Interviewer: The target is a CPA2 family potassium/proton antiporter regulatory subunit from Micrococcales, possibly just one domain: MQITQTLLPGVGMRYDMTTARGVPLSVVVHREGQADLCVLDRDDPDDVRLQLALNEDEVDALAELLGAARIAEGLLDVTRAIPGLETARLAIEPGSPFAGHPLGSTRARTLTGCSIVAIVRGDDVVAAPGPDERLEAGDVLVVVGSATGIDQLRVRLQPA

The starting minibinder is: MEDEKITIAEFILELLEYEKKNKEIFYKALKAFAREIANFLKDNNPKYSPEKSKNAIKKFDESFDYGYENGYSAFQLLEIFIDLFKDFLQ

Predicted complex (target, then binder):
């Protein structure tokens, strides 16, 4: 698939492509950030079948929608290609033996083979937490490991 | 509450909401995921030697660091992630 670019002096950039089904698509991205998306007739490229004028916010929203779907598919392909790898969210409940204690005290890697790659704390995330990061009740650990390892870690984290 | 199994893809997509607030959080989480996936393969699959995994992690770190330092979007960093793993998994 090829995308053709055409500079429109004083306006912006025009991008042209043809879909796998043979539908011609033209996108004009203006300097101010708005865009015109045109679907052309397969049999008459001078005939516009659909034209959408998108403001800057709508362009951003559409790009995010299309990008998120494509990225999700690629990420799913990667994770499905790794047999035995599981990811889970494991909550630190009130009464957990680890609430108020350092992440390293879980000994997750040593005892279960799991890695804790993030802590979700309310609206915040602690990415790549170190062993000295203190756990709090209400934290959600994002864990990577085998199904067995994750089950073992889940049991360790539960209140007595 | 009961824990919930999620995919790496599901969590990374959730991280995009946090990226709006702090781009550094997204970048660090993505690096951590990449590193730990490579370590998982080394520990659980004989096809992936310790040396192969160590080399992959170095390449991952260099690629993510370059992208982040040069202002790559979350979308571009995710493309790097996907491409690096497609290569590593071959």
């Amino acid at each position: 698939m090829q995308i053709t670019q055409t500079l429109l002096p004083g306006v912006g950039m025009r991008y042209d492509m043809t879909t796998a089904r043979g539908v011609p698509l033209s996108v004009v991205v203006h300097r101010e950030g708005q865009a015109d998306l045109c679907v052309l007739d397969r049999d008459d490229p001078d005939d516009v079948r659909l034209q959408l004028a998108l403001n800057e916010d709508e362009v951003d929203a559409l790009a995010e929608l299309l990008g998120a779907a494509r990225i999700a598919e690629g990420l799913l392909d990667v994770t499905r290609a790794i047999p035995g790898l599981e990811t889970a969210r494991l909550a630190i409940e009130p009464g957990s033996p680890f609430a108020g204690h350092p992440l390293g005290s879980t000994r997750a890697r040593t005892l279960t083979g799991c890695s804790i790659v993030a802590i979700v704390r309310g609206d915040d995330v602690v990415a790549a937490p170190g062993p000295d990061e203190r756990l709090e009740a209400g934290d959600v650990l994002v864990v990577v490991g085998s199904a067995t390892g994750i089950d073992q870690l889940r049991v360790r984290l539960q209140p007595a | 509450m009961e824990d919930e199994k999620i995919t790496i893809a599901e969590f990374i997509l959730e991280l995009l909401e946090y990226e709006k607030k702090n781009k550094e959080i997204f970048y660090k989480a993505l690096k951590a995921f990449a590193r730990e996936i490579a370590n998982f393969l080394k520990d659980n699959n004989p096809k992936y030697s310790p040396e192969k995994s160590k080399n992959a992690i170095k390449k991952f770190d260099e690629s993510f660091d370059y992208g982040y330092e040069n202002g790559y979007s979350a979308f571009q960093l995710l493309e790097i992630f996907i491409d690096l793993f497609k290569d590593f998994l071959q």

Designer: Every structure and binding outcome here comes from prediction, not measurement.

Interviewer: The first step makes replacements I6L and I25E in the starting design, our initial reference. Binder Ile6 lies along target Thr87, Ala88 and Arg89, and Ile25 touches target Val125. True or false: these boost affinity.

Designer: False; predicted affinity stays level. Leu6 keeps the backbone hydrogen bond to Thr87, which probably matters more than side-chain shape. Glu25 trades its nonpolar contact for a hydrogen bond to the target's Ala127 backbone.

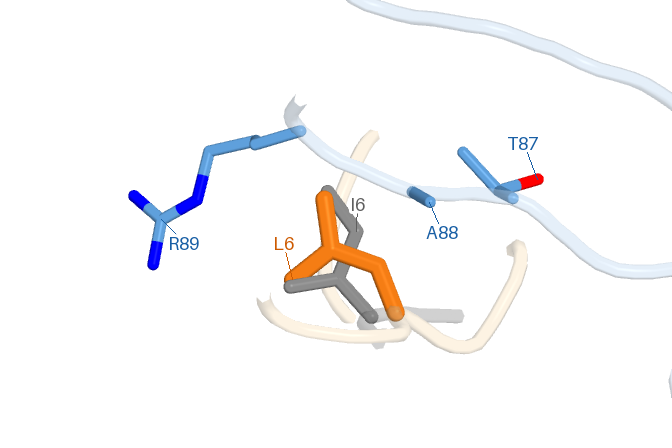
I6L beside target Thr87, Ala88 and Arg89, with the old side chain gray, the new one orange and target residues blue. Throughout, dashed lines are the polar contacts of just the one model drawn; the text follows the consensus of the predictions, so the two can differ.

Interviewer: Binder Leu15 and Ile25 both rest on target Val125. Is the L15R, I25L variant a weaker or stronger partner?

Designer: Weaker, the prediction suggests. Arg15 still touches Val125, while Leu25 shifts to target Ala127. A charge may suit this nonpolar patch poorly, but either replacement could be responsible.

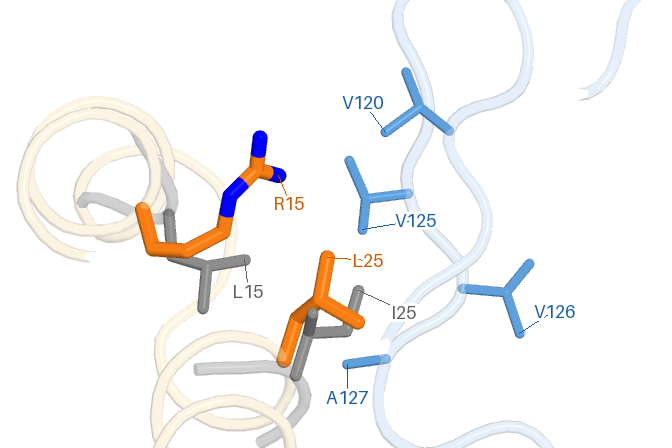
L15R and I25L near target Val120, Val125 and Ala127.

Interviewer: Binder Asp3 forms a salt bridge with target Arg154, and Phe40 covers target Ile82, Gly84, Leu85, Gly145 and Ser146. Would I regret ordering D3S with F40N?

Designer: Not really; computed binding is unchanged. Ser3 hydrogen-bonds to Arg154, and Asn40 keeps only Leu85. The contacts don't explain why losing the ring costs so little.

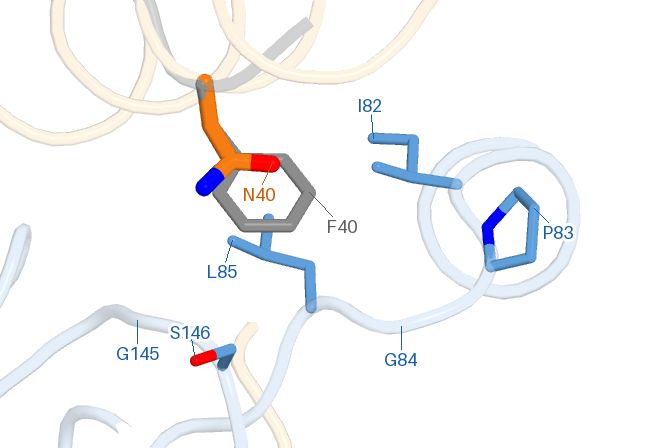
F40N among target Ile82, Gly84, Leu85 and Ser146.

Interviewer: Binder Ala9 touches target Leu75 and Leu76, and Phe75 lies against target Gly67 and Ile71. True or false: A9L with F75L raises affinity.

Designer: False; modelled affinity holds steady. Leu9 touches the same leucines and Leu75 of the binder retains Ile71, so the nonpolar packing presumably remains adequate.

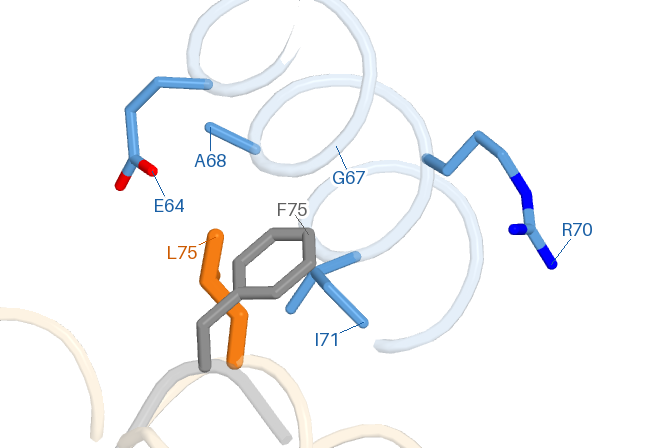
F75L beside target Gly67 and Ile71.

Interviewer: Binder Lys28 grazes target Ala127 and Ala128, and Phe40 still covers its patch around target Leu85. Do K28W and F40I make a weaker or stronger partner?

Designer: Far weaker, by prediction. No reliable bound arrangement emerges, so I can't tell whether the bulky tryptophan, the branched isoleucine or both are responsible.

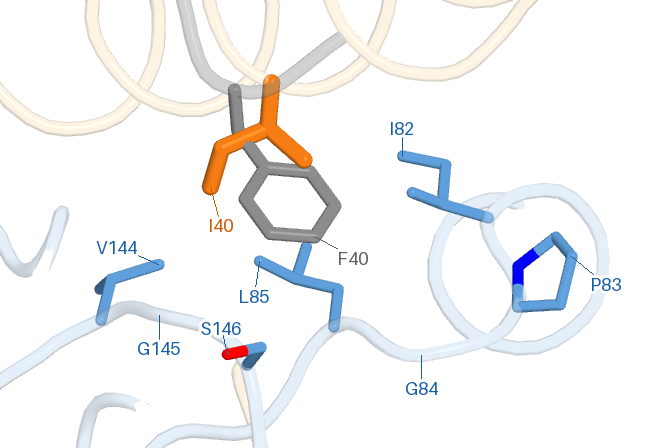
F40I with target Ile82, Leu85 and Gly145.

Interviewer: Binder Leu78 sits against target Ile71 and Leu75. Is L78K something I'd regret ordering?

Designer: Probably; predicted binding gets worse, and the binder's placement becomes uncertain. Burying a charge against that greasy helix face is likely costly.

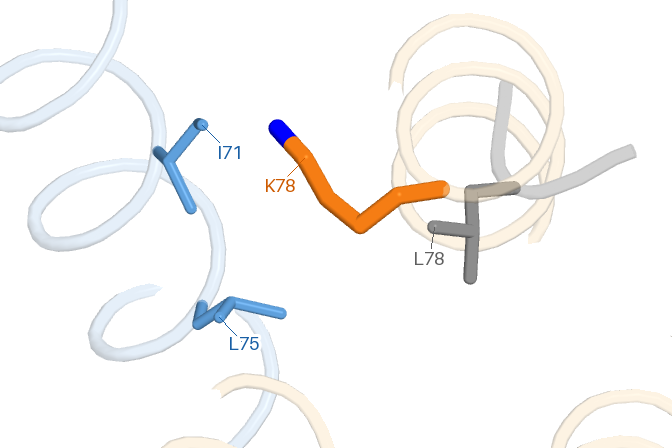
L78K with target Ile71 and Leu75.

Interviewer: Binder Glu2, in the opening loop, makes no lasting target contact. True or false: E2P boosts affinity.

Designer: True, predicted affinity goes up, and this becomes the reference. Pro2 makes no lasting contact either. It might stiffen the segment that pairs with the target's strand, though the contacts don't establish that.

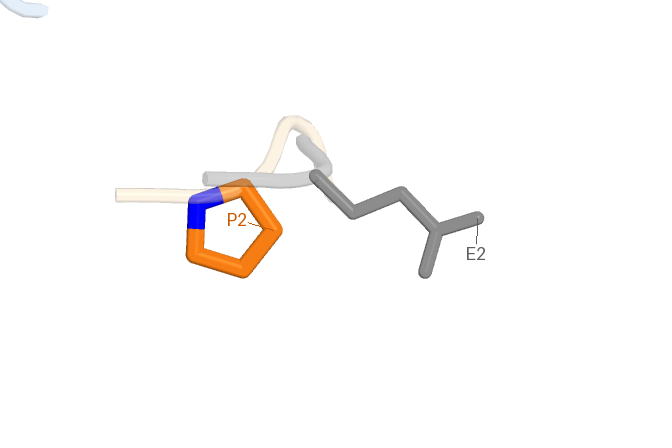
E2P, with no target residue close enough to draw.

Interviewer: Binder Glu14 forms a salt bridge with target Arg89, and Phe75 touches target Gly67 and Ile71. Is E14I with F75L weaker or stronger?

Designer: Weaker, as modelled. Ile14 only brushes Arg89, and the new leucine touches just Gly67. F75L was tolerated alongside A9L, so I suspect the lost salt bridge, without proof.

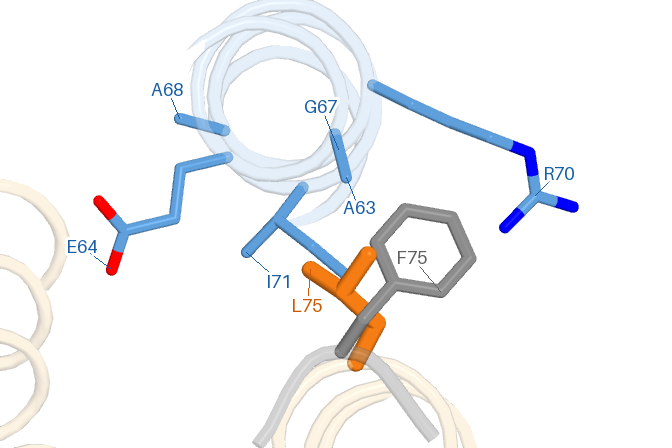
F75L near target Gly67, Ala68 and Ile71.

Interviewer: Binder Met1 skims target Ala91 and Val140, while binder Ile82 meets target Ile71, Gly74 and Leu75. Would I regret M1Q with I82A?

Designer: Not really; expected binding is about the same. Neither new residue holds a target contact. Neighboring nonpolar side chains may make up for the missing isoleucine.

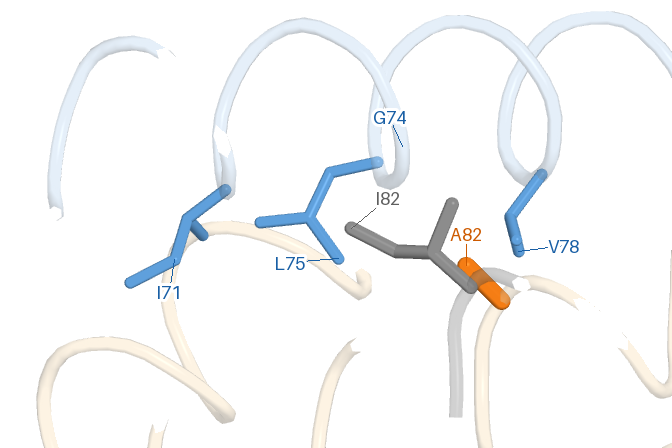
I82A opposite target Ile71, Gly74 and Leu75.

Interviewer: Binder Phe33, in the second helix, rests on target Val117 and Val144. True or false: F33N increases affinity.

Designer: False; predicted affinity falls sharply. Asn33 reaches Val117 but loses Val144. A small polar amide probably cannot cover those strand valines, which offer its hydrogen-bonding groups no side-chain partner.

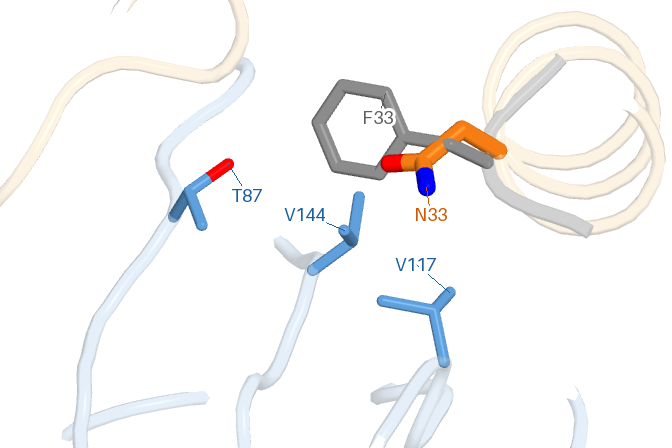
F33N by target Thr87, Val117 and Val144.

Interviewer: Binder Lys5 just brushes target Glu86, Thr87 and Ala88, and Tyr18 touches target Val125. Is K5R with Y18W weaker or stronger?

Designer: Stronger, the prediction says, and both enter the reference. Arg5 forms salt bridges with target Glu86 and Asp151 and lies against Ala147 and Ile150. Trp18 spans target Val120 and Val125. Charge pairing and a broader ring could each help.

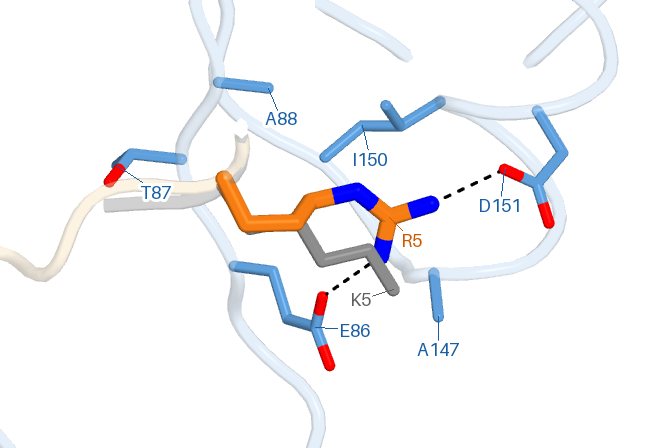
K5R among target Glu86, Ala147, Ile150 and Asp151.

Interviewer: Binder Ile8 touches target Thr79, while binder Gln76 has no regular contact. Would I regret I8M with Q76K?

Designer: No, computed binding improves, and both carry forward. Met8 still touches Thr79 and Lys76 finds no steady partner, so the contacts leave the gain unexplained.

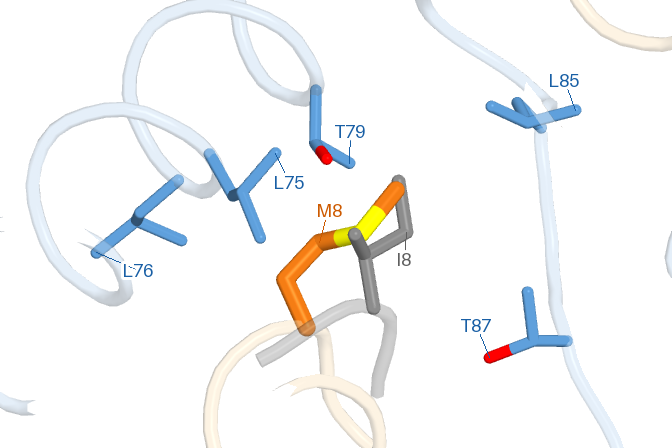
I8M near target Leu75, Thr79 and Leu85.

Interviewer: Binder Met8 now rests on target Thr79. True or false: M8V boosts affinity.

Designer: False; modelled affinity goes down. Val8 touches target Leu75 instead. A longer, flexible side chain seems to fit here better than a short, branched one.

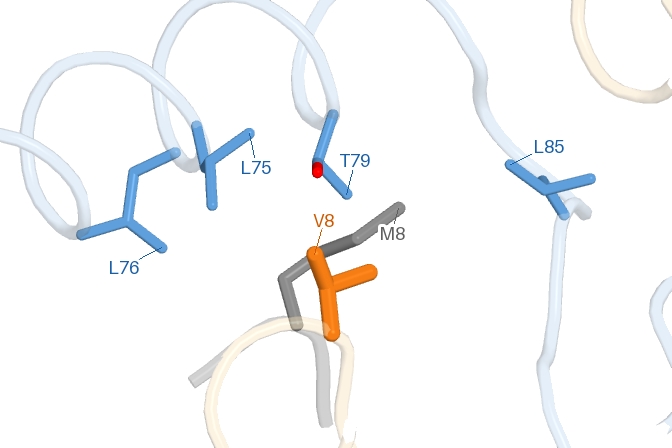
M8V near target Leu75 and Thr79.

Interviewer: In the present reference, binder Asp3 has no steady target contact. Is D3N weaker or stronger?

Designer: Apparently neither, in the prediction, so aspartate stays. Asn3 hydrogen-bonds to the backbone of target Arg89 and Ala91 and touches Arg154. Such bonds may merely replace bonds to water.

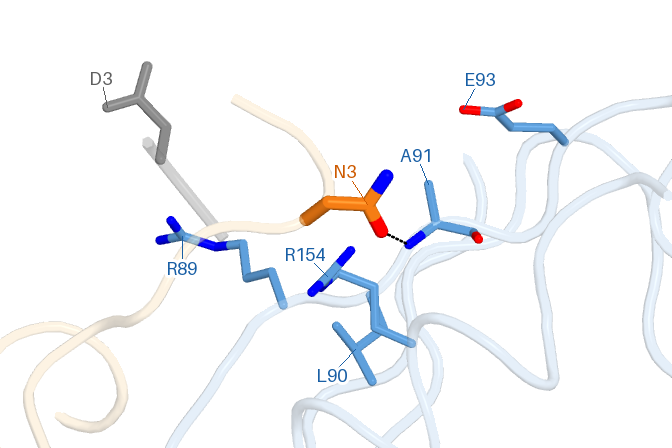
D3N near target Arg89, Ala91 and Arg154, with the old binder laid onto the new pose.

Interviewer: Binder Ala32 touches target Val117 and Ala128, and binder Ile82 still meets target Ile71, Gly74 and Leu75. Would I regret A32S with I82T?

Designer: Probably; predicted binding worsens. Ser32 keeps only Ala128, and Thr82 only Gly74. Since alanine was tolerated at 82, adding hydroxyls to nonpolar surfaces is a likelier cause than lost bulk, though neither replacement is isolated.

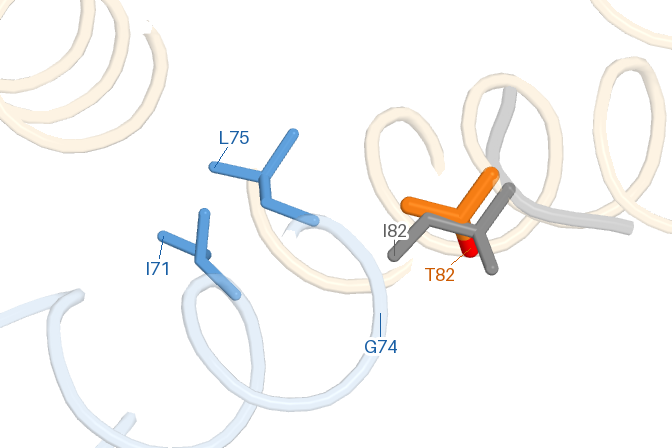
I82T facing target Ile71, Gly74 and Leu75.

Interviewer: Binder Ala9 now lacks a steady contact, and Leu78 touches target Ile71. True or false: A9L with L78I raises affinity.

Designer: True, expected affinity rises, and both join the reference. Leu9 reaches target Ala72, while Ile78 keeps Ile71. Fuller packing against this helix may help, but A9L brought no gain alongside F75L, so it can't take sole credit.

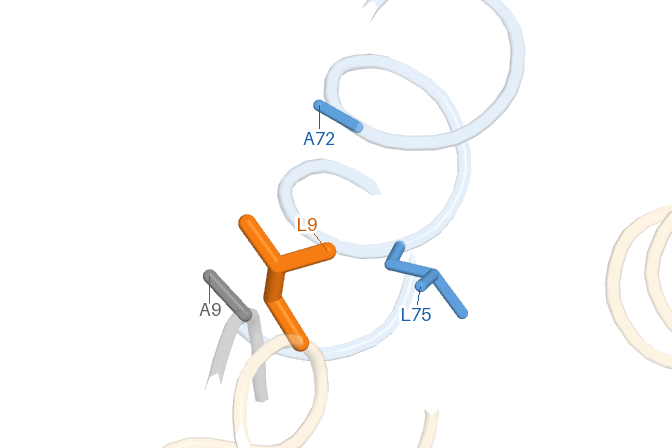
A9L beside target Ala72 and Leu75.

Interviewer: Binder Asp3 now touches target Leu90 and Arg154 and hydrogen-bonds to the Ala91 backbone. Phe40 still covers its patch around target Leu85. Is D3S with F40E weaker or stronger?

Designer: Much weaker, by prediction. Ser3 loses Arg154, and Glu40 keeps only Leu85. D3S with uncharged Asn40 was tolerated in the starting design, which hints that a charge on this largely nonpolar patch is the problem.

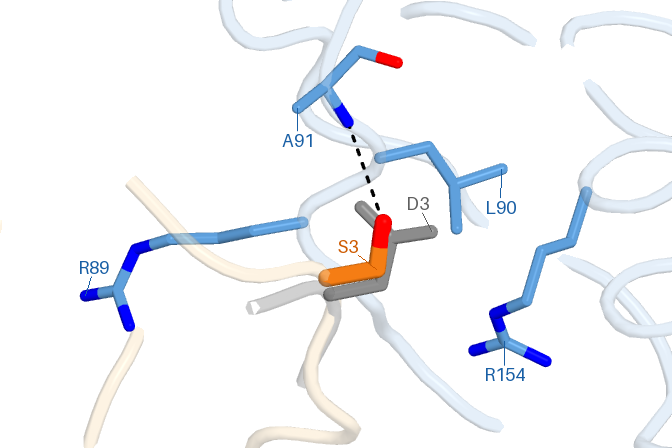
D3S near target Leu90, Ala91 and Arg154.

Interviewer: Which design is best overall?

Designer: The one carrying E2P, K5R, I8M, A9L, Y18W, Q76K and L78I. It is predicted to bind far better than the start, with a confidently modelled interface: MPDERITMLEFILELLEWEKKNKEIFYKALKAFAREIANFLKDNNPKYSPEKSKNAIKKFDESFDYGYENGYSAFKLIEIFIDLFKDFLQ

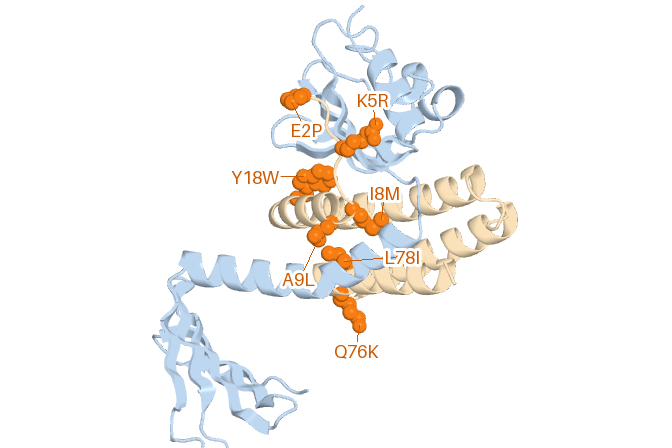
The whole final complex, with the target pale blue, the binder pale orange and side chains that differ from the start as orange spheres.

Interviewer: What does this target want from a binder?

Designer: The predictions favor nonpolar coverage of two surfaces. Against the target's strands, keep binder Phe33 on Val144, with Phe40 near Leu85 and Trp18 over Val120 and Val125. Against the helix bearing target Ile71 and Leu75, they favor methionine at binder position 8 and aliphatic residues at 9 and 78.

Around those surfaces, the best model pairs the backbones of binder Glu4 and Ile6 with target Arg89 and Thr87, and matches charges: binder Arg5 with target Asp151, Glu14 with Arg89, and Glu36 with Arg109. Proline is favored at binder position 2, while position 3 is forgiving.

Avoid Asn33, Lys78 and Val8 in the binder, each predicted to weaken binding on its own. On evidence from paired replacements only, be wary of charges at 15 or 40, hydroxyls at 32 and 82, losing Glu14, and combining Trp28 with Ile40.